The target was the toxin RelE from Bacteroidales.

Target sequence: MGRFKEDTACCPTLGMSLLLSAKSNTVKIRGAEILNDCCERHADVRTALIKWIQFVSRASWKNHSELKRDFPSADYVGGDRYVFNIRGNRYRLICVAVFFAGRLDIRFIGTHAEYDKINAQTI

Starting minibinder sequence: LSAREKADYMLDALEDYIENLAKIMEKAKNEGDKEKFREARRLARIIILIYYRLAKRFGLKPAKKIFKIYIKWILQ

Predicted structure:
């Protein structure tokens, strides 16, 4: 069974197949420099952040429920923002979750005390 | 998120889409797959048009890498 021109030329979904294969389905992290800065200031957070990054980069969250399924302890604090606990309760990580674009935009990471000093809804 | 902020995130996602279509075009050209190349180029042209119109509507600056893709693959 050789390749037939008809199999390729008669496939009405080639355009759809190309659209689907070109679309990224996994979460893309924005603002990673903020995470790097934190790792430079706090050596103990690096392993936990790498693990979180690896998990999130493979996720394909379409909505709040799917994010909460993977991170039950993450809190929605308004303004499209979620607060994740990193290294147990030692660090708070604030992200804007943009589900329609598949983006998680890092806005802040810090200790619990540092978190108390900022407005999580607007940072 | 404001409408302008949402548009900015959408532009970022469309950039990935356009870059992936460019990779598909390059691979199809290297493999001699003219049908796949033509369809990927047609789709890339449409997505680049949407990208520039969205950027203009919200006063956002298009990325230079998208213009480079347009020149290399669409304007030939």

All structures here were modeled, so every effect on binding is a prediction and not a measurement.

The first candidate made the change D12->L in the binder's first helix, where the aspartate held target R103 through a salt bridge and a backbone hydrogen bond. Predicted binding was weaker, and the starting design remained the baseline. The leucine rested against target R30 but made neither link to R103, and binder Y9 lost its hydrogen bond to target R107. A hydrocarbon was probably a poor substitute for an acid among these arginines.

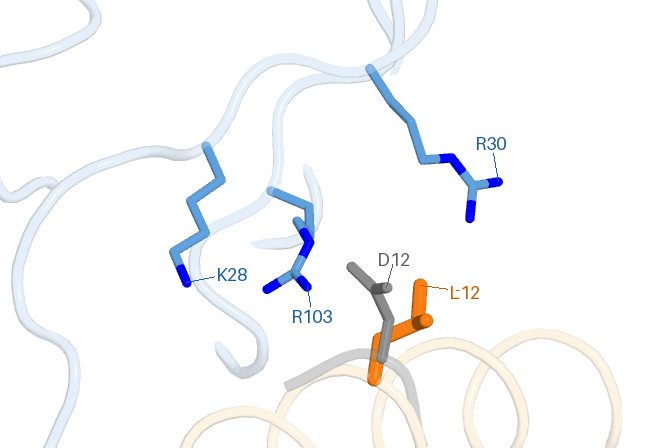
D12->L near target K28, R30 and R103, with the old side chain gray, the new one orange and target residues blue. In every panel, a dashed line is a polar contact in that particular model; a bond that most other predictions lack is treated as absent in the text.

L1->I altered the binder's N-terminal loop, where leucine touched target D80, V96 and V98 and hydrogen-bonded to D80 through its backbone. Computed binding was essentially unchanged, so the baseline stood. Isoleucine kept everything except the V98 contact, suggesting that either aliphatic shape could serve.

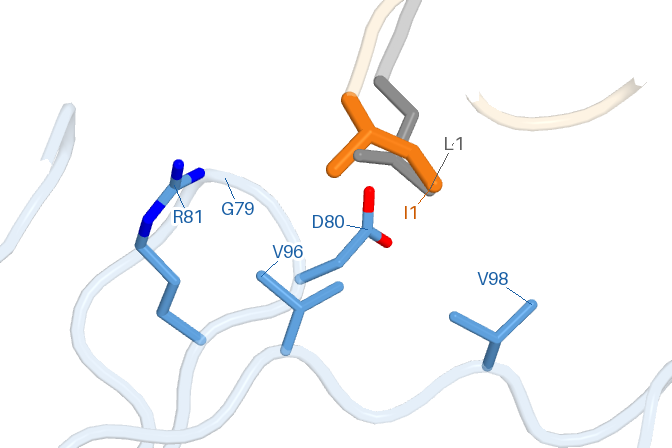
L1->I with target G79, D80, R81, V96 and V98.

Next came L21->F, at a first-helix position whose only partner was target A22. This candidate was predicted to bind more tightly and became the baseline. The phenylalanine kept A22 and also reached L18 and L19, probably covering more of the nonpolar face of that target helix.

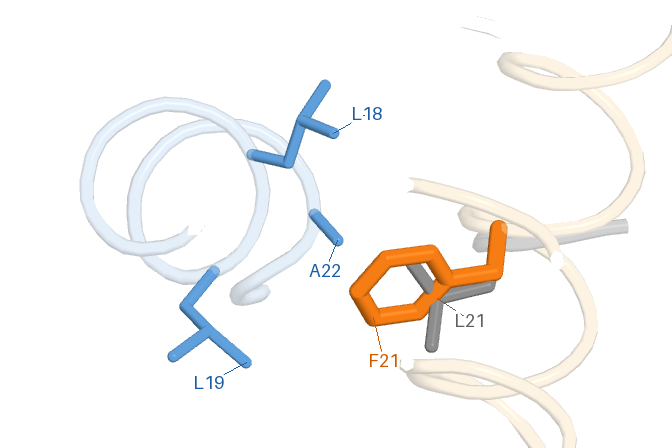
L21->F beside target L18, L19 and A22.

A13->K replaced a first-helix alanine that lay against target A101. Computed binding went down sharply, and the change was dropped. The binder could no longer be placed reliably, leaving no contacts to interpret, though a positive charge near target R103 may have been unfavorable.

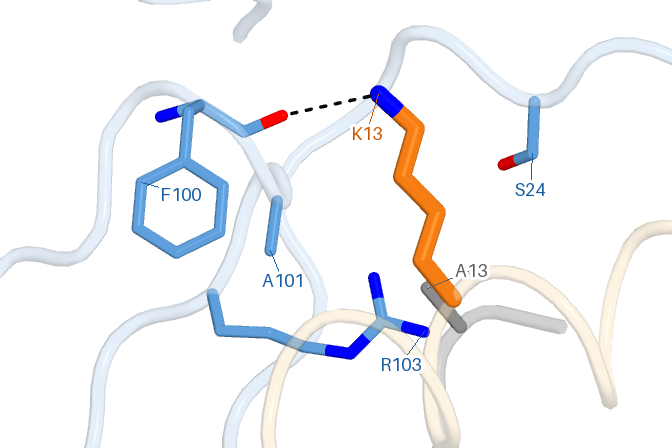
A13->K with target S24, F100, A101 and R103.

In the binder's second helix, I47->F changed a residue that only grazed target L19. Predicted binding was stronger, and this became the baseline, now carrying F21 and F47. The new ring settled against L19 as binder F21 gave up that contact, while binder I24 gained target L18 and binder D16 gained target S24. The larger side chain seemed to span a gap that isoleucine had left.

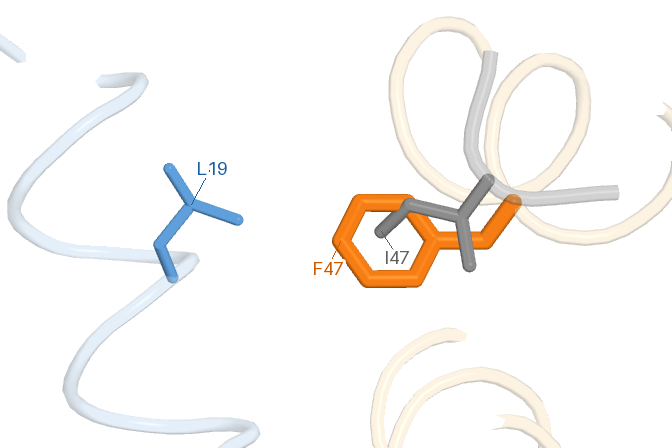
I47->F and target L19.

D16->M removed a first-helix aspartate that touched target S24 and formed salt bridges with target K28 and R103. The candidate was predicted to bind far more weakly and was set aside. No dependable arrangement of the complex emerged. Losing an acid that paired with both basic residues was the likely cause.

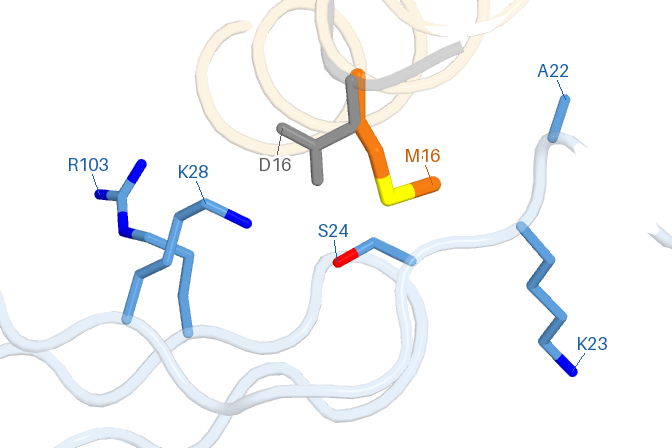
D16->M among target A22, K23, S24, K28 and R103.

Binder M10, in the first helix, leaned on target F100, and M10->Y put a ring in its place. The change was predicted to impair binding, so methionine stayed. Tyrosine still met F100, and the contacts did not explain the difference.

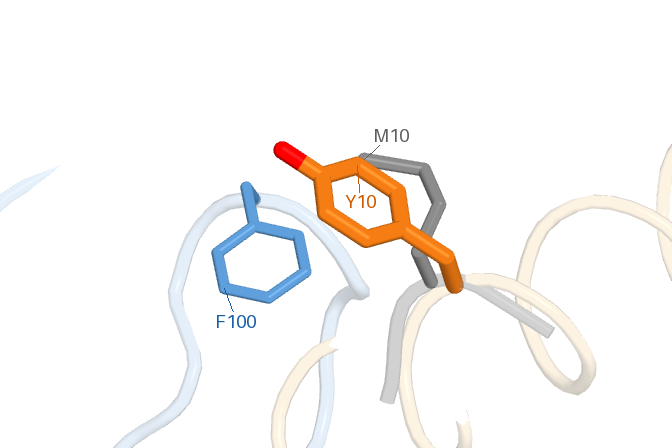
M10->Y next to target F100.

D12->E/E35->K involved both binder helices. In the baseline, D12 formed salt bridges with target R30 and R103, while E35 lay against target L14. Computed binding went down, and neither change was kept. E12 preserved both salt bridges and the backbone hydrogen bond to R103, whereas K35 only brushed L14. Either the longer acid or the charge reversal could have been responsible.

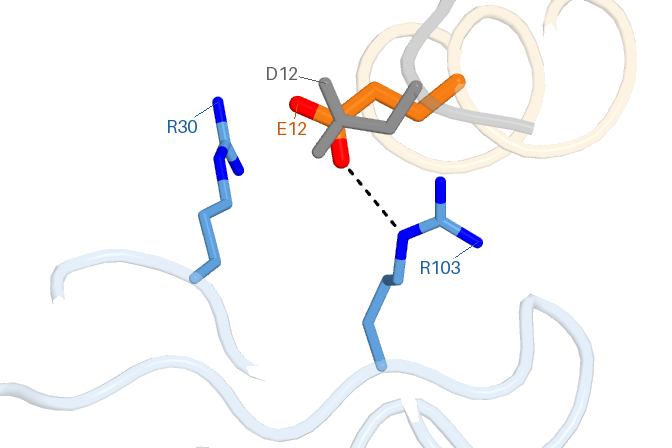
D12->E with target R30 and R103.

L1->Y returned to the binder's N-terminal leucine, which in this baseline contacted only target V96. Predicted binding was much weaker, and leucine was retained. The tyrosine hydrogen-bonded to target D80 and touched V96 and F100, but binder D12 lost its close packing with target R103, and binder A13 lost target A101. Accommodating the ring may have disturbed the first helix enough to outweigh the local gains.

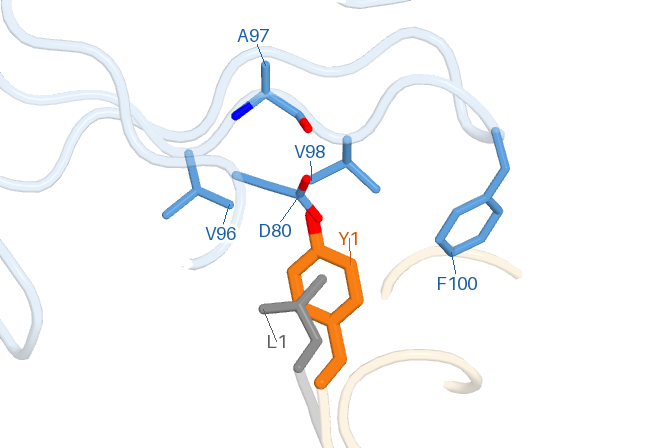
L1->Y with target D80, V96, A97, V98 and F100.

L1->H/D16->N changed the same leucine beside target V96, together with the aspartate that bridged target K28 and R103. The pair was predicted to impair binding severely and was discarded. The model gave no trustworthy placement for the binder. Loss of the charge at position 16 would fit the methionine result, but the histidine could also have contributed.

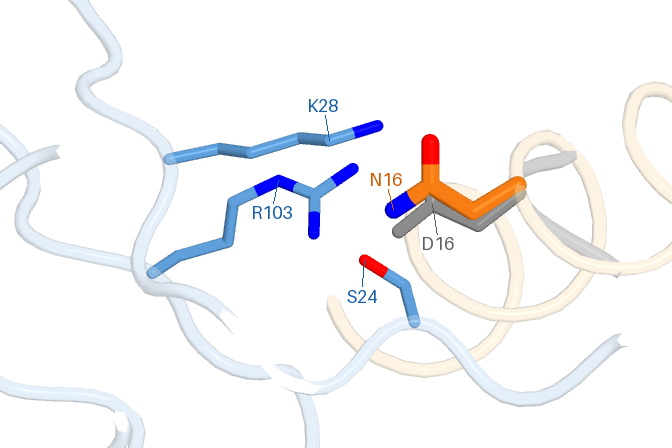
D16->N, with the variant laid onto the earlier design's pose, near target S24, K28 and R103.

E39->K reversed the charge of a second-helix glutamate lying across target L14, G15 and L18. Computed binding fell steeply, leaving the baseline as it was. Lysine found no stable partner, and farther away the salt bridge between binder D8 and target R30 disappeared. Since E39 had made no salt bridge to the target, its value may have lain in seating the helix.

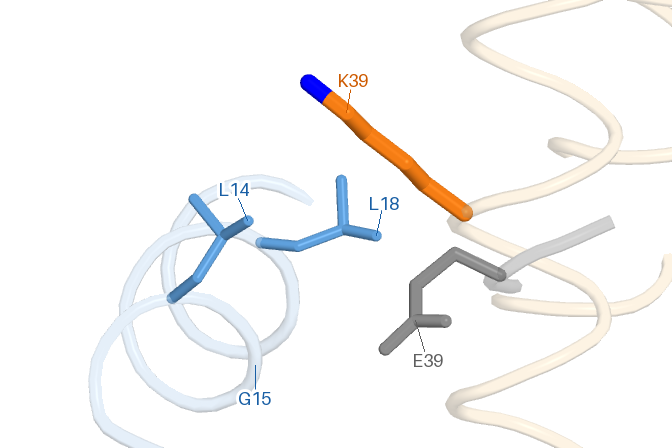
E39->K beside target L14, G15 and L18.

Also in the second helix, E35->D/A40->M shortened the glutamate touching target L14 and enlarged an alanine just within reach of target L18. This candidate was predicted to bind much more weakly and went no further. Neither new residue held a lasting contact, and the binder shifted, losing the link from its D8 to target R30. Reduced reach, added bulk or both might have unseated it.

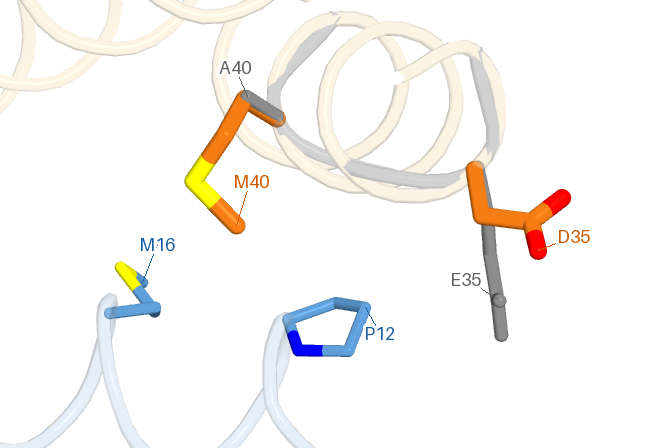
E35->D/A40->M, with the old binder laid onto the new pose, near target P12 and M16.

A13->Q put an amide where the binder's alanine met target A101. Predicted binding was weaker, so alanine remained. Glutamine kept A101 and added a hydrogen bond to the backbone of target F100, but binder Y9 lost its bond to target R107 and binder D12 sat less closely against target R103. The new bond apparently did not repay those losses or the cost of taking a polar group out of water.

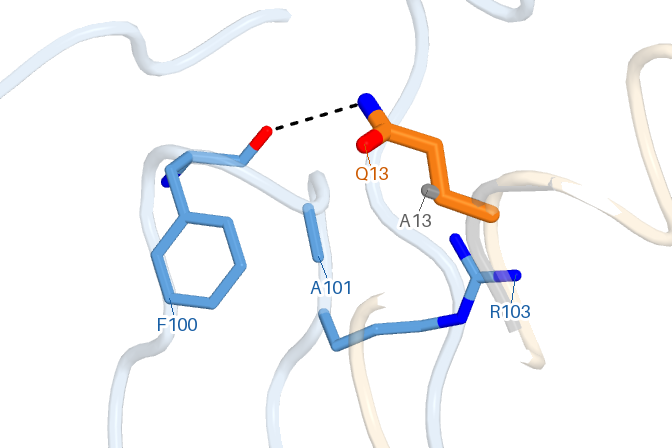
A13->Q with target F100, A101 and R103.

F21->L restored the binder's original leucine in place of the ring touching target L18 and A22. Computed binding went down a long way, and F21 stayed. Leucine reached only A22, and binder D12 lost its salt bridge to target R30. Even with F47 present, the ring at 21 seemed to help hold the first helix in position.

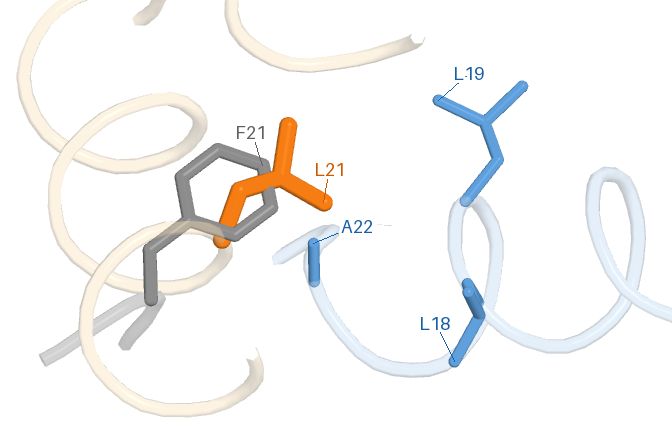
F21->L beside target L18, L19 and A22.

Y17->F/A44->M removed the hydroxyl from a first-helix tyrosine lying on target A22 and K23, and lengthened a second-helix alanine with no consistent target partner. The pair was predicted to improve binding, and both changes entered the baseline. F17 kept the same partners and M44 still had none, but binder N20 gained a hydrogen bond to target S24, and binder I24 reached target S21. A subtle adjustment of the helices was plausible, though neither change could be credited alone.

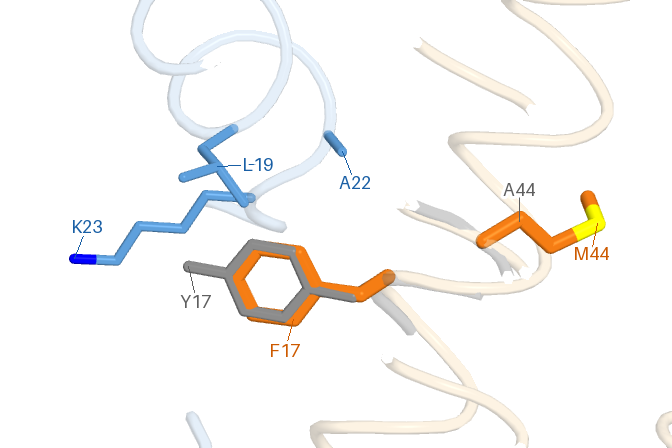
Y17->F/A44->M with target L19, A22 and K23.

A13->F placed a large ring at the binder alanine facing target A101. Predicted binding stayed about the same, and the change was not adopted. Phenylalanine simply kept the A101 contact. Its tolerance suggested that charge or polarity, more than size, had counted against lysine and glutamine, although those were tried on earlier baselines.

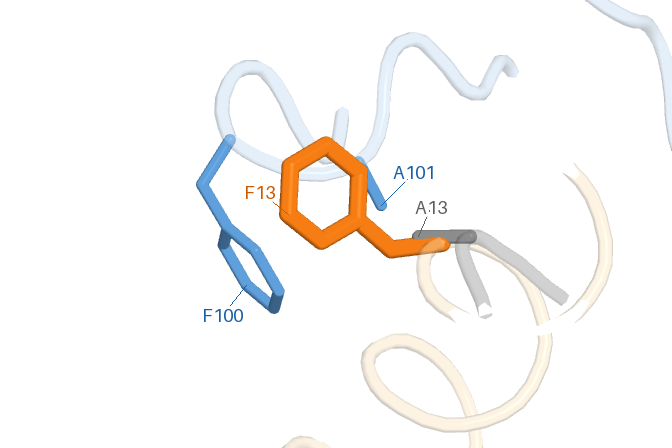
A13->F next to target F100 and A101.

E35->P substituted proline for the second-helix glutamate against target L14. Computed binding hardly moved, and the baseline kept E35. Proline made only a glancing contact with L14, so neither close packing nor an acid seemed essential here.

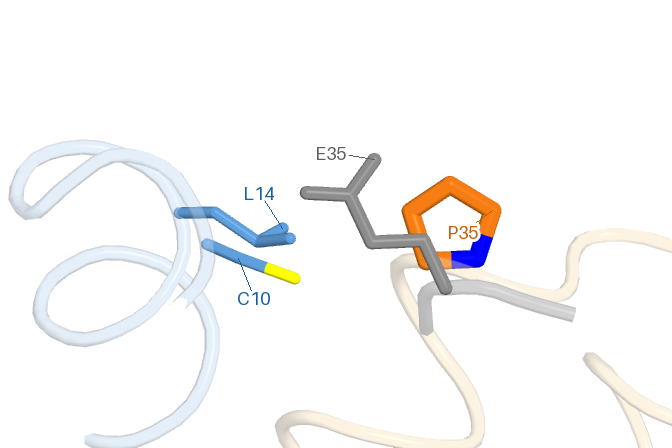
E35->P with target C10 and L14.

F21->L was then tried on the baseline containing F17 and M44, where binder F21 still touched target L18 and A22. The candidate was predicted to bind far more weakly, and phenylalanine was retained. Leucine again lost L18, while binder D16 and N20 both lost their links to target S24. This supported the idea that the ring steadied contacts beyond its own.

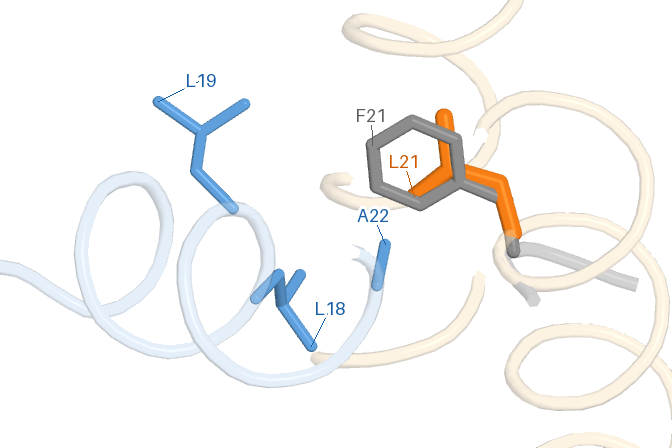
F21->L with target L18, L19 and A22.

The best design overall carried Y17->F/L21->F/A44->M/I47->F. It was predicted to bind far more tightly than the starting design, with a confidently modeled interface.

Final sequence: LSAREKADYMLDALEDFIENFAKIMEKAKNEGDKEKFREARRLMRIFILIYYRLAKRFGLKPAKKIFKIYIKWILQ

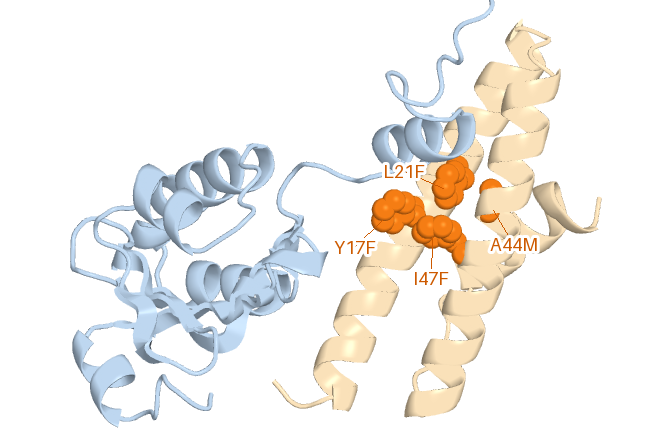
The whole final complex, with the target pale blue, the binder pale orange and side chains that differ from the start as orange spheres.

The predictions favored a binder that covered the target's nonpolar helix from L14 to A22. Phenylalanines at binder positions 21 and 47 had the clearest support, the first meeting target L18 and A22 and the second L19, with binder I24, E39 and L43 around them. Binder F17 and M44 were favored as a pair, and N20 supplied hydrogen bonds to target A22 and S24.

Opposite the target's basic K28, R30 and R103, the predictions favored aspartates at binder positions 12 and 16, accompanied in the model by D8. Binder Y9, never varied, hydrogen-bonded to target D105 and R107. Position 10 did better with methionine than tyrosine, position 1 suited leucine or isoleucine, and position 13 suited a nonpolar side chain, small or large. For predicted binding, the things to avoid were removing the acids at 12 or 16, shrinking F21 to leucine, and placing tyrosine at 1, lysine or glutamine at 13, or lysine at 39.